Q: The target is 6-carboxy-5,6,7,8-tetrahydropterin synthase from Acidobacteriota: MAITLSLRRPFVADHFHDLPGFQEDRHGHNWEVEAAVELASEAGEPAFAQALDTWVEAVDYRLLNDLPALAGRNPTAELLAEQAFLHLKDAALEPRWVRIREKANYWALCHAEMTP

The starting antibody Fv is: VH: EVQLVQSGAEVKKPGSSVKVSCKASGYTFRRYAISWVRQAPGQGLEWMGVIIPRSGAANYAQKFQGRVTITADESTSTAYMELSSLRSEDTAVYYCARYDPRQYYLLDYWGQGTLVTVSS VL: NFMLTQPHSVSESPGKTVTISCTRSSGSISYRYVQWYQQRPGSAPTTVIYEGSKRASGVPDRFSGSIDSSSNSASLTISGLKTEDEADYYCQSADPLTGDPVFGGGTKLTVL

Computed backbone of the complex, before any changes:
């Protein structure tokens, strides 16, 4: 029997946008990441929490545009959701989804795909 | 058309430094991270580090930490890699390569390579 | 903190099919950040496959890429081999936390 466990963490980060037709000066948000992973049992929760906290430490109190992990990509909620999802996968977890809230009415979700 | 044009081959003595340039054209330089990758004769590709030109933020492979410095000059659209305290095992072709900002860590365009030979 | 292992060399006759493997040592391989590069002698690498299975512009459809999650590996398959396919092939992935690229050791393809 497997369980799905979710955890969420707040973080604070700045970003800016410098794209054709989309320019915003540096500003910050109170972000939130929430992830749901499949675990064989609740005994897997400490490893999940540690992996999620490692990701949070990489983004918390940062200018996201300066993170080499983003490779110069435009730091959006969508990108952060994908990045956190891939980090959990790389940590040998089975994430169902990751959701990033940038502001009160804006969320982005990255979810698992069926892979042949 | 996107191009990365590197400086010419160099012959260096052990203990010296080399600085290789990588001039970009055909795209908005500040928007694309650039990695440096080297290849010793008959060997595989080895990542050295990355620069984000917009901010000057750089990150280096641990093997090169303390010996490598990667910089970028937006006004000339040029990235630089400097390797110090050269040894014979640093003989290699050095490449700059651009990250595609829409792909997951794809190095979509590469410079032609710069041969650095370290010999006494 | 992972390695990508490729065979040192592979060979096959013109017109045949070859498959080059790329096995990840730890963690889970993800098609989203698996690339394949071709490198001819004296030249820089060029992209063949990105995101595990997508062909770069101008790459013939006889080149294909796939992921096998059960073996934690990626594969590059070249069908209808031509002598011009003779080159070194590198798989590449990355550490998603740091963004650091990780290259396989490379495979020399000989078409005999």
């Amino acid at each position: 029997m497997a369980i799905t466990l979710s955890l969420r963490r707040p973080f604070v980060a700045d970003h800016f946008h410098d794209l054709p037709g989309f320019q915003e000066d540096r500003h910050g948000h109170n972000w939130e990441v929430e992830a749901a992973v499949e675990l064989a049992s609740e005994a897997g929760e400490p490893a999940f929490a540690q992996a999620l906290d490692t990701w949070v430490e990489a983004v918390d109190y940062r200018l996201l545009n300066d993170l080499p992990a983003l490779a110069g990509r435009n730091p959006t909620a969508e990108l952060l959701a994908e990045q956190a999802f891939l980090h959990l996968k790389d940590a040998a977890l089975e994430p169902r989804w990751v959701r990033i809230r940038e502001k009160a009415n804006y969320w982005a979700l990255c979810h698992a795909e069926m892979t042949p | 058309e996107v191009q990365l044009v590197q400086s010419g081959a160099e012959v260096k003595k052990p203990g010296s430094s080399v600085k290789v340039s990588c001039k970009a054209s055909g795209y908005t330089f500040r928007r694309y991270a650039i990695s440096w990758v080297r290849q010793a004769p008959g060997q595989g590709l080895e990542w050295m580090g990355v620069i984000i030109p917009r901010s000057g933020a750089a990150n280096y492979a641990q093997k090169f930490q303390g010996r490598v410095t990667i910089t970028a000059d937006e006004s000339t659209s040029t990235a630089y890699m400097e390797l110090s305290s050269l040894r014979s095992e640093d003989t290699a072709v050095y490449y700059c390569a651009r990250y595609d900002p829409r792909q997951y860590y794809l190095l979509d365009y590469w410079g032609q390579g710069t041969l650095v030979t370290v010999s006494s | 903190n992972f390695m990508l292992t490729q065979p040192h060399s592979v060979s096959e006759s013109p017109g045949k099919t070859v498959t080059i493997s790329c096995t990840r040592s730890s963690g889970s391989i993800s098609y989203r950040y698996v690339q394949w590069y071709q490198q001819r002698p004296g030249s820089a690498p060029t992209t063949v496959i990105y995101e595990g299975s997508k062909r770069a512009s101008g790459v013939p459809d006889r080149f294909s890429g796939s992921i096998d999650s059960s073996s934690n590996s990626a594969s590059l398959t070249i069908s209808g081999l031509k002598t011009e396919d003779e080159a070194d092939y590198y798989c590449q992935s990355a550490d998603p936390l740091t963004g650091d690229p990780v290259f396989g050791g490379g495979t020399k393809l000989t078409v005999l």

Where do they meet?

A: The heavy chain covers target Asp18 and the Asp66 to Arg73 loop, while the light chain meets the helix bearing Leu86 and Asp90. Binder residues carry H: or L:, target residues have no prefix, and numbering is sequential along each chain. All structures and outcomes here are predictions, not measurements.

Q: Does H:Arg30Lys/L:Ser30Asn/L:Arg32Ile/L:Pro96Met strengthen or weaken the modelled complex?

A: Neither, by prediction. H:Lys30 preserves the salt bridge to Asp18, while L:Ile32 loses the one to Glu113. The backbone hydrogen bond at L:96 switches from Gln83 to Asp90. The starting design stays.

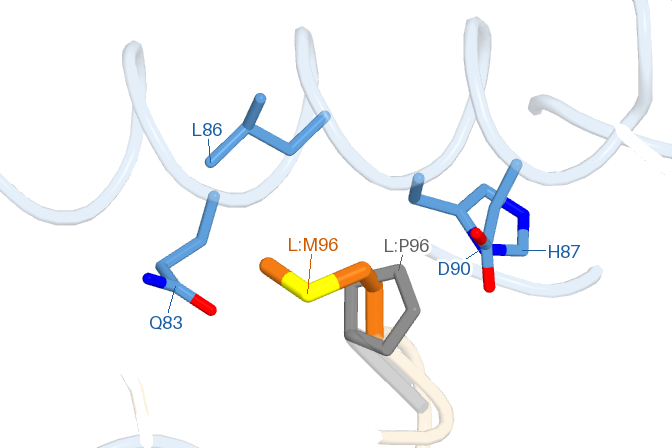
L:Pro96Met beside Gln83, Leu86 and Asp90, with the old side chain gray, the new orange and target residues blue. Only one of the repeated predictions is pictured each time, with dashes for its possible hydrogen bonds; the description keeps to bonds found in a majority of the models.

Q: Would H:Asn59Asp/H:Pro101Asn be expected to raise or lower binding?

A: It would likely leave predicted binding unchanged. H:Asp59 rests against Pro68 as asparagine does. H:Asn101 loses proline's backbone hydrogen bond to Arg73, while L:Ser28 gains contact with Lys89.

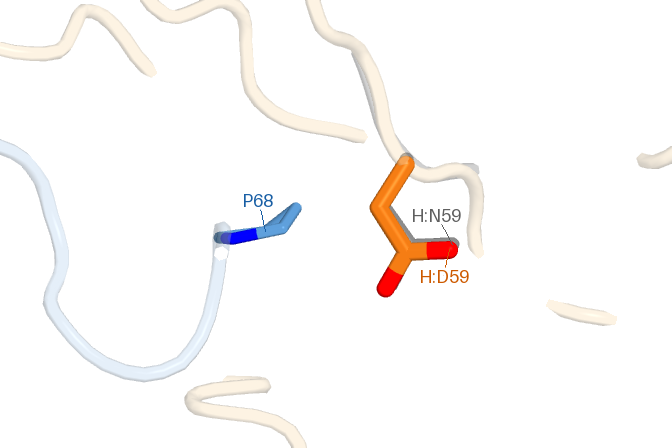
H:Asn59Asp beside Pro68.

Q: What is the impact of H:Ala57Leu/L:Ser30Arg/L:Arg32Ser/L:Pro96Leu?

A: Predicted binding strength falls sharply. The mutations replace a small residue against Asp66, the arginine paired with Glu113 and the proline against the helix. No reliable pose emerges, so the cause is unclear.

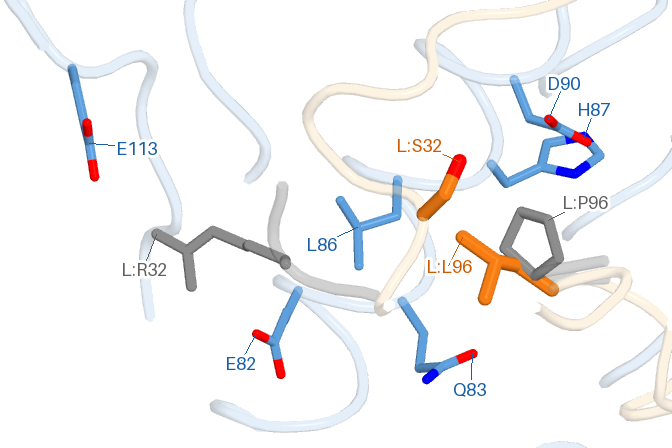
L:Pro96Leu/L:Arg32Ser with Gln83, Leu86, Asp90 and Glu113.

Q: Which way does H:Pro101Glu shift predicted affinity?

A: Neither way, in the model. The backbone bond to Arg73 goes, and glutamate only grazes that arginine, forming no salt bridge despite the opposite charges.

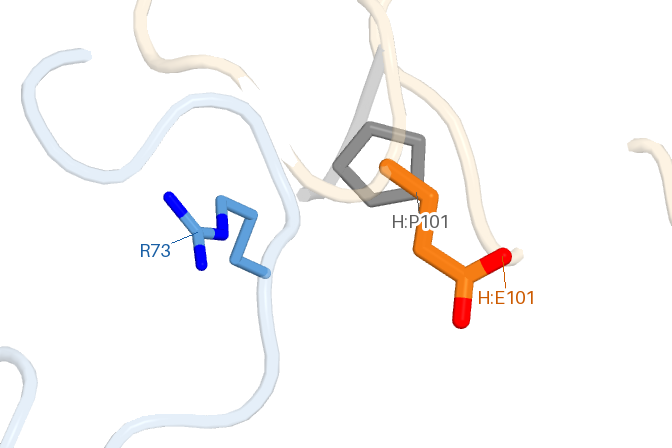
H:Pro101Glu beside Arg73.

Q: Does H:Tyr99Met/L:Leu97His strengthen or weaken the modelled complex?

A: It is predicted to weaken it greatly. Originally H:Tyr99 lies against Ala71, and L:Leu97 against Trp55 and His87. Disturbing these largely nonpolar contacts may be costly, but the variant cannot be placed reliably, and neither mutation is isolated.

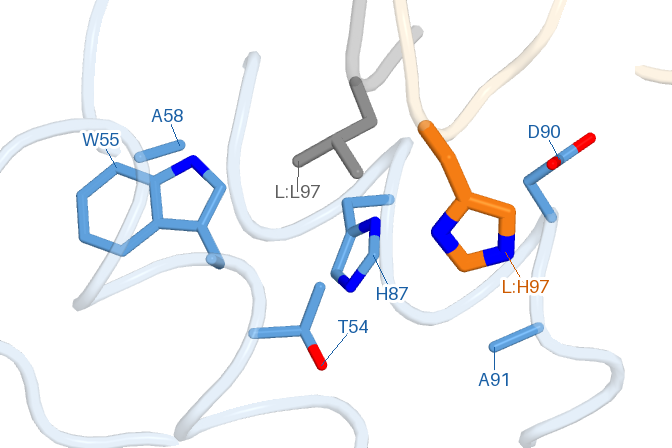
L:Leu97His laid onto the earlier pose, near Thr54, Trp55 and His87.

Q: Would H:Tyr104Trp be expected to raise or lower binding?

A: Raise it greatly, the prediction says. Tyrosine contacts Glu82 and Leu86. Tryptophan keeps both, including the Glu82 hydrogen bond, and also reaches Leu70, Arg73, Leu79 and Gln83. Its larger ring probably fills the space between loop and helix while still offering a hydrogen bond donor. Although L:Arg32 loses its Glu113 salt bridge, this becomes the best design so far.

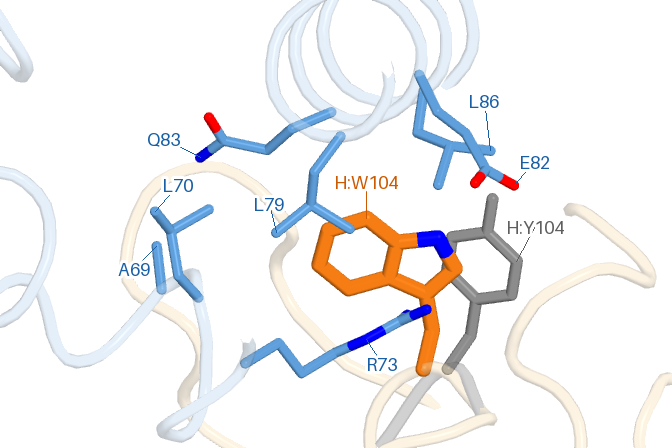
H:Tyr104Trp among Leu70, Arg73, Leu79, Glu82, Gln83 and Leu86.

Q: How does H:Asn59Leu/L:Tyr31Trp affect predicted binding strength?

A: Computed binding strength decreases. H:Leu59 still meets Pro68, but L:Trp31 loses tyrosine's hydrogen bond to Glu113, and the salt bridge from H:Arg54 to Asp18 disappears. Which change matters is unresolved.

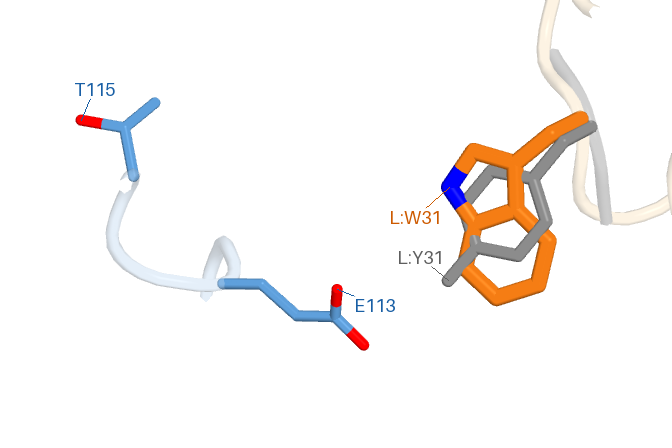
L:Tyr31Trp near Glu113 and Thr115.

Q: In which direction does L:Tyr31Pro/L:Pro96Val move computed affinity?

A: Upward, by prediction, and both mutations carry forward. L:Pro31 has no lasting target contact, so the Glu113 hydrogen bond appears dispensable. L:Val96 keeps the backbone bond to Gln83 and adds one to Asp90. Unlike proline, valine has a backbone NH to donate. That may help, although the earlier methionine and leucine variants, with other accompanying mutations, bring no gain.

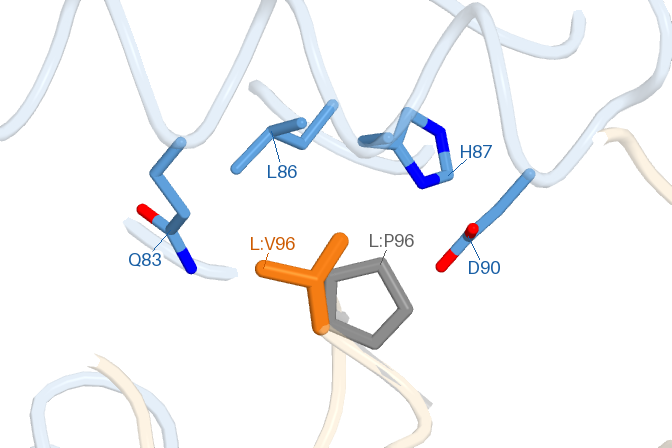
L:Pro96Val with Gln83, Leu86, His87 and Asp90.

Q: Does H:Pro101Asn alone strengthen or weaken this modelled complex?

A: Neither is expected. Here both residues bond to Arg73 through the backbone, which suggests the side chain matters little. Proline stays.

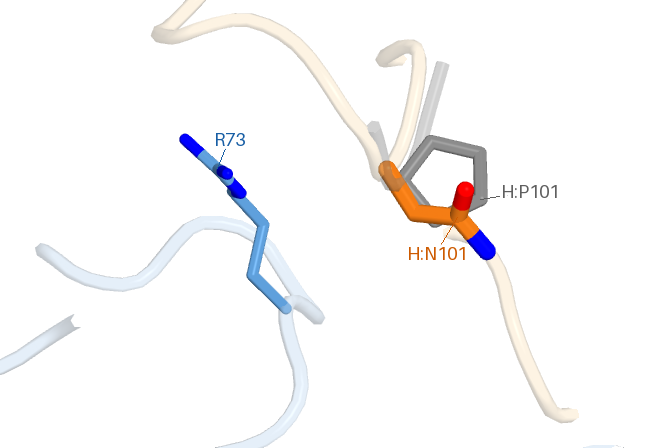
H:Pro101Asn beside Arg73.

Q: Is H:Arg54Lys/H:Pro101Ile/H:Trp104Asp/L:Ser28Asp predicted to raise or lower binding?

A: Lower it greatly, in the model, leaving no dependable pose. Aspartate at H:104 removes the broad ring and could put negative charge beside Glu82. That is a plausible cause, though the residues meeting Phe16, Arg73 and Lys89 change too.

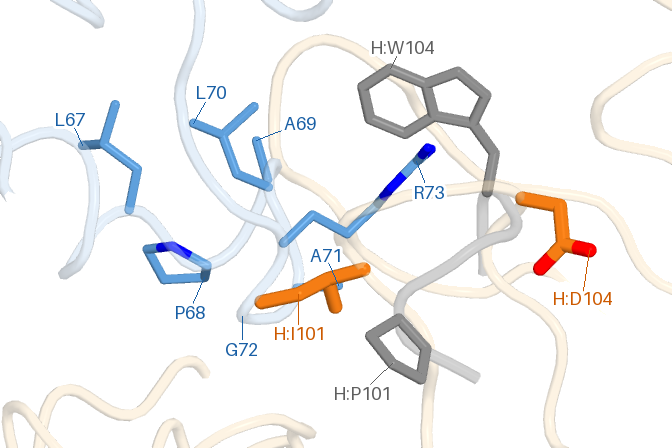
H:Trp104Asp/H:Pro101Ile laid onto the earlier pose, beside Leu67 through Arg73.

Q: What does H:Ala58Thr/H:Pro101Asn/H:Gln103Tyr/L:Tyr33Val do to computed binding strength?

A: Predicted strength increases, making this the best design so far. H:Thr58 and H:Tyr103 only brush Pro68 and Arg73, respectively, and H:Asn101 keeps the backbone bond. L:Val33 stays against Leu86 but gives up a hydrogen bond to Asp90, while H:Ile52 shifts from Asp66 to Pro68 and Ala71. These contacts do not clearly explain the gain.

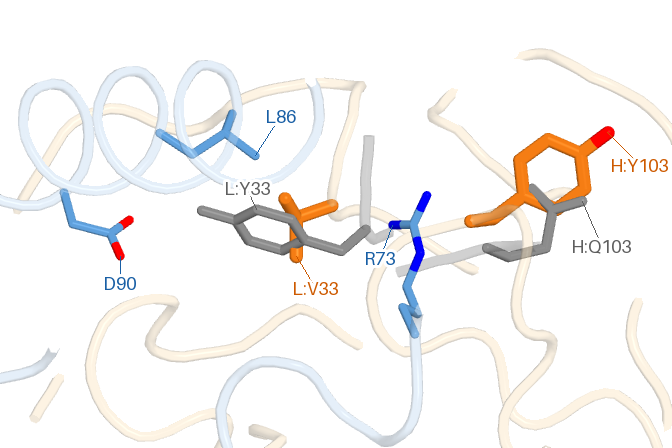
L:Tyr33Val/H:Gln103Tyr with Arg73, Leu86 and Asp90.

Q: Which way does H:Arg102Asp/H:Tyr103Asp/H:Trp104Gln/L:Leu97Met shift modelled affinity?

A: Steeply downward, by prediction. H:Gln104 hydrogen bonds to Arg73, Glu82 and Gln83, yet loses tryptophan's contacts with Leu70 and Leu79. The backbone bonds from H:101 and H:102 to Arg73 also go, while L:Met97 retains leucine's partners. New polar bonds seem a poor substitute for the ring's packing, though H:104 is not changed alone.

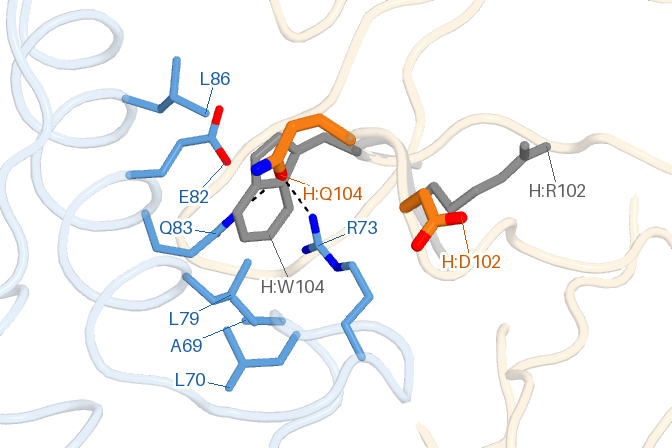
H:Trp104Gln/H:Arg102Asp with Leu70, Arg73, Leu79, Glu82 and Gln83.

Q: Is H:Ile52Val/H:Arg54Tyr/H:Tyr103Leu/L:Val33Asn predicted to strengthen or weaken the complex?

A: It weakens the modelled complex. The shorter H:Val52 no longer reaches Ala71, and polar L:Asn33 leaves Leu86. Lost nonpolar contact may outweigh the new hydrogen bonds from H:Tyr54 to the Asn65 and Asp66 backbone, and from H:Leu103's backbone to Arg73.

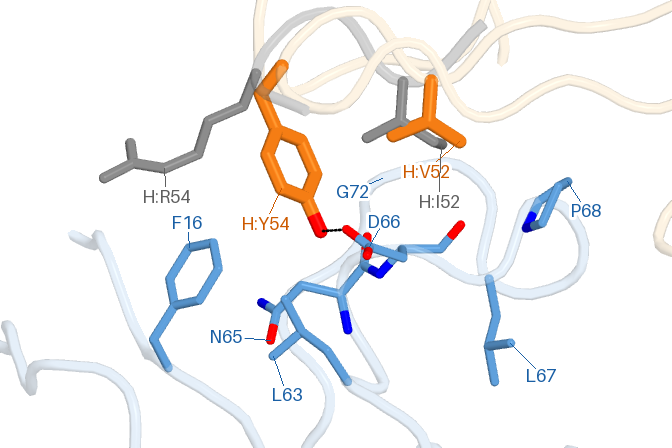
H:Arg54Tyr/H:Ile52Val near Phe16, Asn65, Asp66 and Pro68.

Q: Would H:Arg31Phe be expected to raise or lower binding?

A: Neither; predicted binding is about the same. Phenylalanine gives up the salt bridge and hydrogen bond to Asp18 but still lies along Asp18, Leu19 and Pro20. Covering this loop may count for more than charge. Arginine stays.

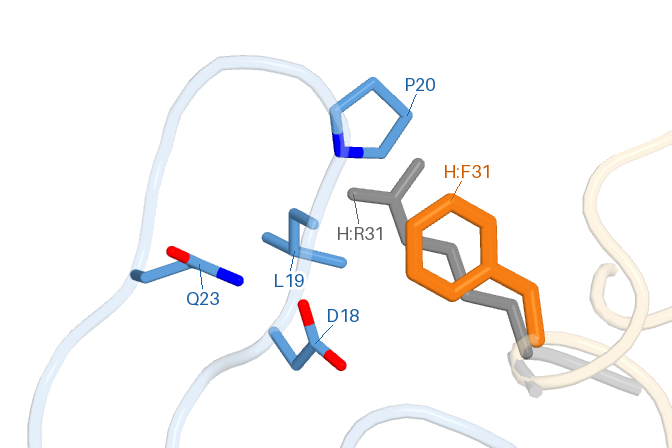
H:Arg31Phe beside Asp18, Leu19 and Pro20.

Q: What is the impact of H:Ala57Thr/H:Arg102Asp?

A: Computed binding strength is essentially unaffected. H:Thr57 trades Asp66 for Pro68. H:Asp102 keeps the bond to Arg73 despite the charge reversal, presumably because it uses the backbone. Neither mutation is kept.

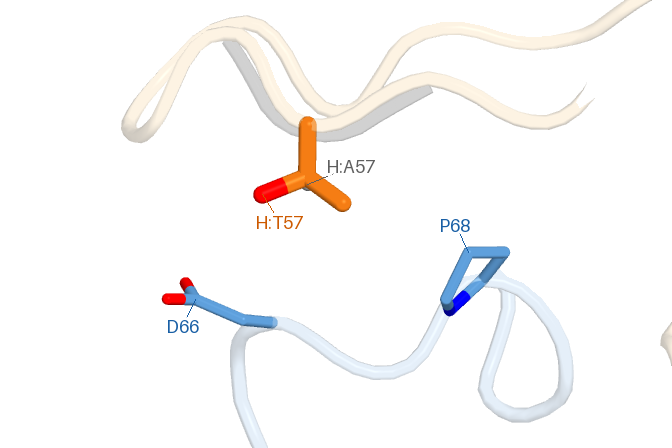
H:Ala57Thr with Asp66 and Pro68.

Q: In which direction does H:Ala57Val/H:Tyr105Phe move computed affinity?

A: Neither, by prediction. H:Val57 touches Pro68 as well as Asp66. Lacking the hydroxyl, H:Phe105 loses the hydrogen bond to Ala69's backbone and rests against Ala69 instead of Ala71. That bond may be minor, or its loss offset.

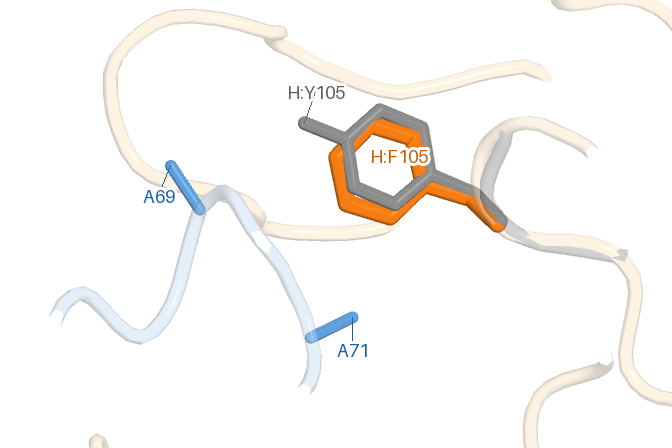
H:Tyr105Phe with Ala69 and Ala71.

Q: Which design is best overall?

A: The one carrying H:Ala58Thr/H:Pro101Asn/H:Gln103Tyr/H:Tyr104Trp/L:Tyr31Pro/L:Tyr33Val/L:Pro96Val, predicted to bind far better than the start, with a confidently modelled interface: VH: EVQLVQSGAEVKKPGSSVKVSCKASGYTFRRYAISWVRQAPGQGLEWMGVIIPRSGATNYAQKFQGRVTITADESTSTAYMELSSLRSEDTAVYYCARYDNRYWYLLDYWGQGTLVTVSS VL: NFMLTQPHSVSESPGKTVTISCTRSSGSISPRVVQWYQQRPGSAPTTVIYEGSKRASGVPDRFSGSIDSSSNSASLTISGLKTEDEADYYCQSADVLTGDPVFGGGTKLTVL

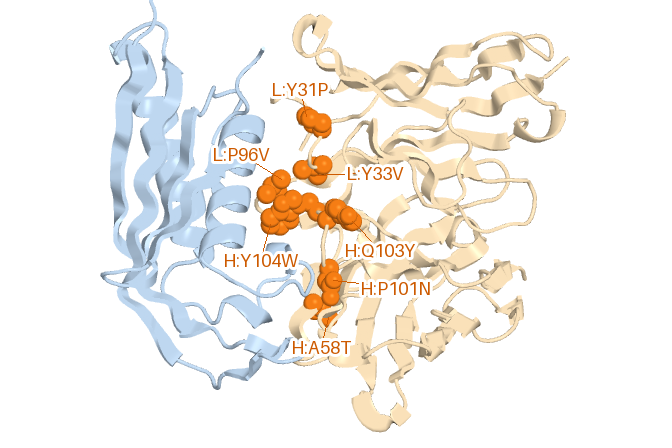
The final complex, with the target pale blue, the binder pale orange and mutated side chains as orange spheres.

Q: What does this target want from a binder?

A: Most clearly, the predictions favor tryptophan at H:104, spanning Leu70, Leu79 and Leu86 while hydrogen bonding to Glu82. They also favor nonpolar side chains along that helix, though the evidence comes from combined mutations: L:Val96, introduced with L:Pro31, bonding through its backbone to Gln83 and Asp90; L:Val33 on Leu86; and L:Leu97 against His87 and Trp55. H:Ile52 and H:Tyr99 cover the loop around Ala71.

There is more freedom at H:101 and H:102, which hold Arg73 through their backbones, and at H:31, where arginine or phenylalanine serves. H:57 accepts alanine, threonine or valine.

The predictions disfavor variants that put a smaller polar residue at H:104, or a polar one at L:33 or L:97. They argue against giving up nonpolar packing just to add hydrogen bonds.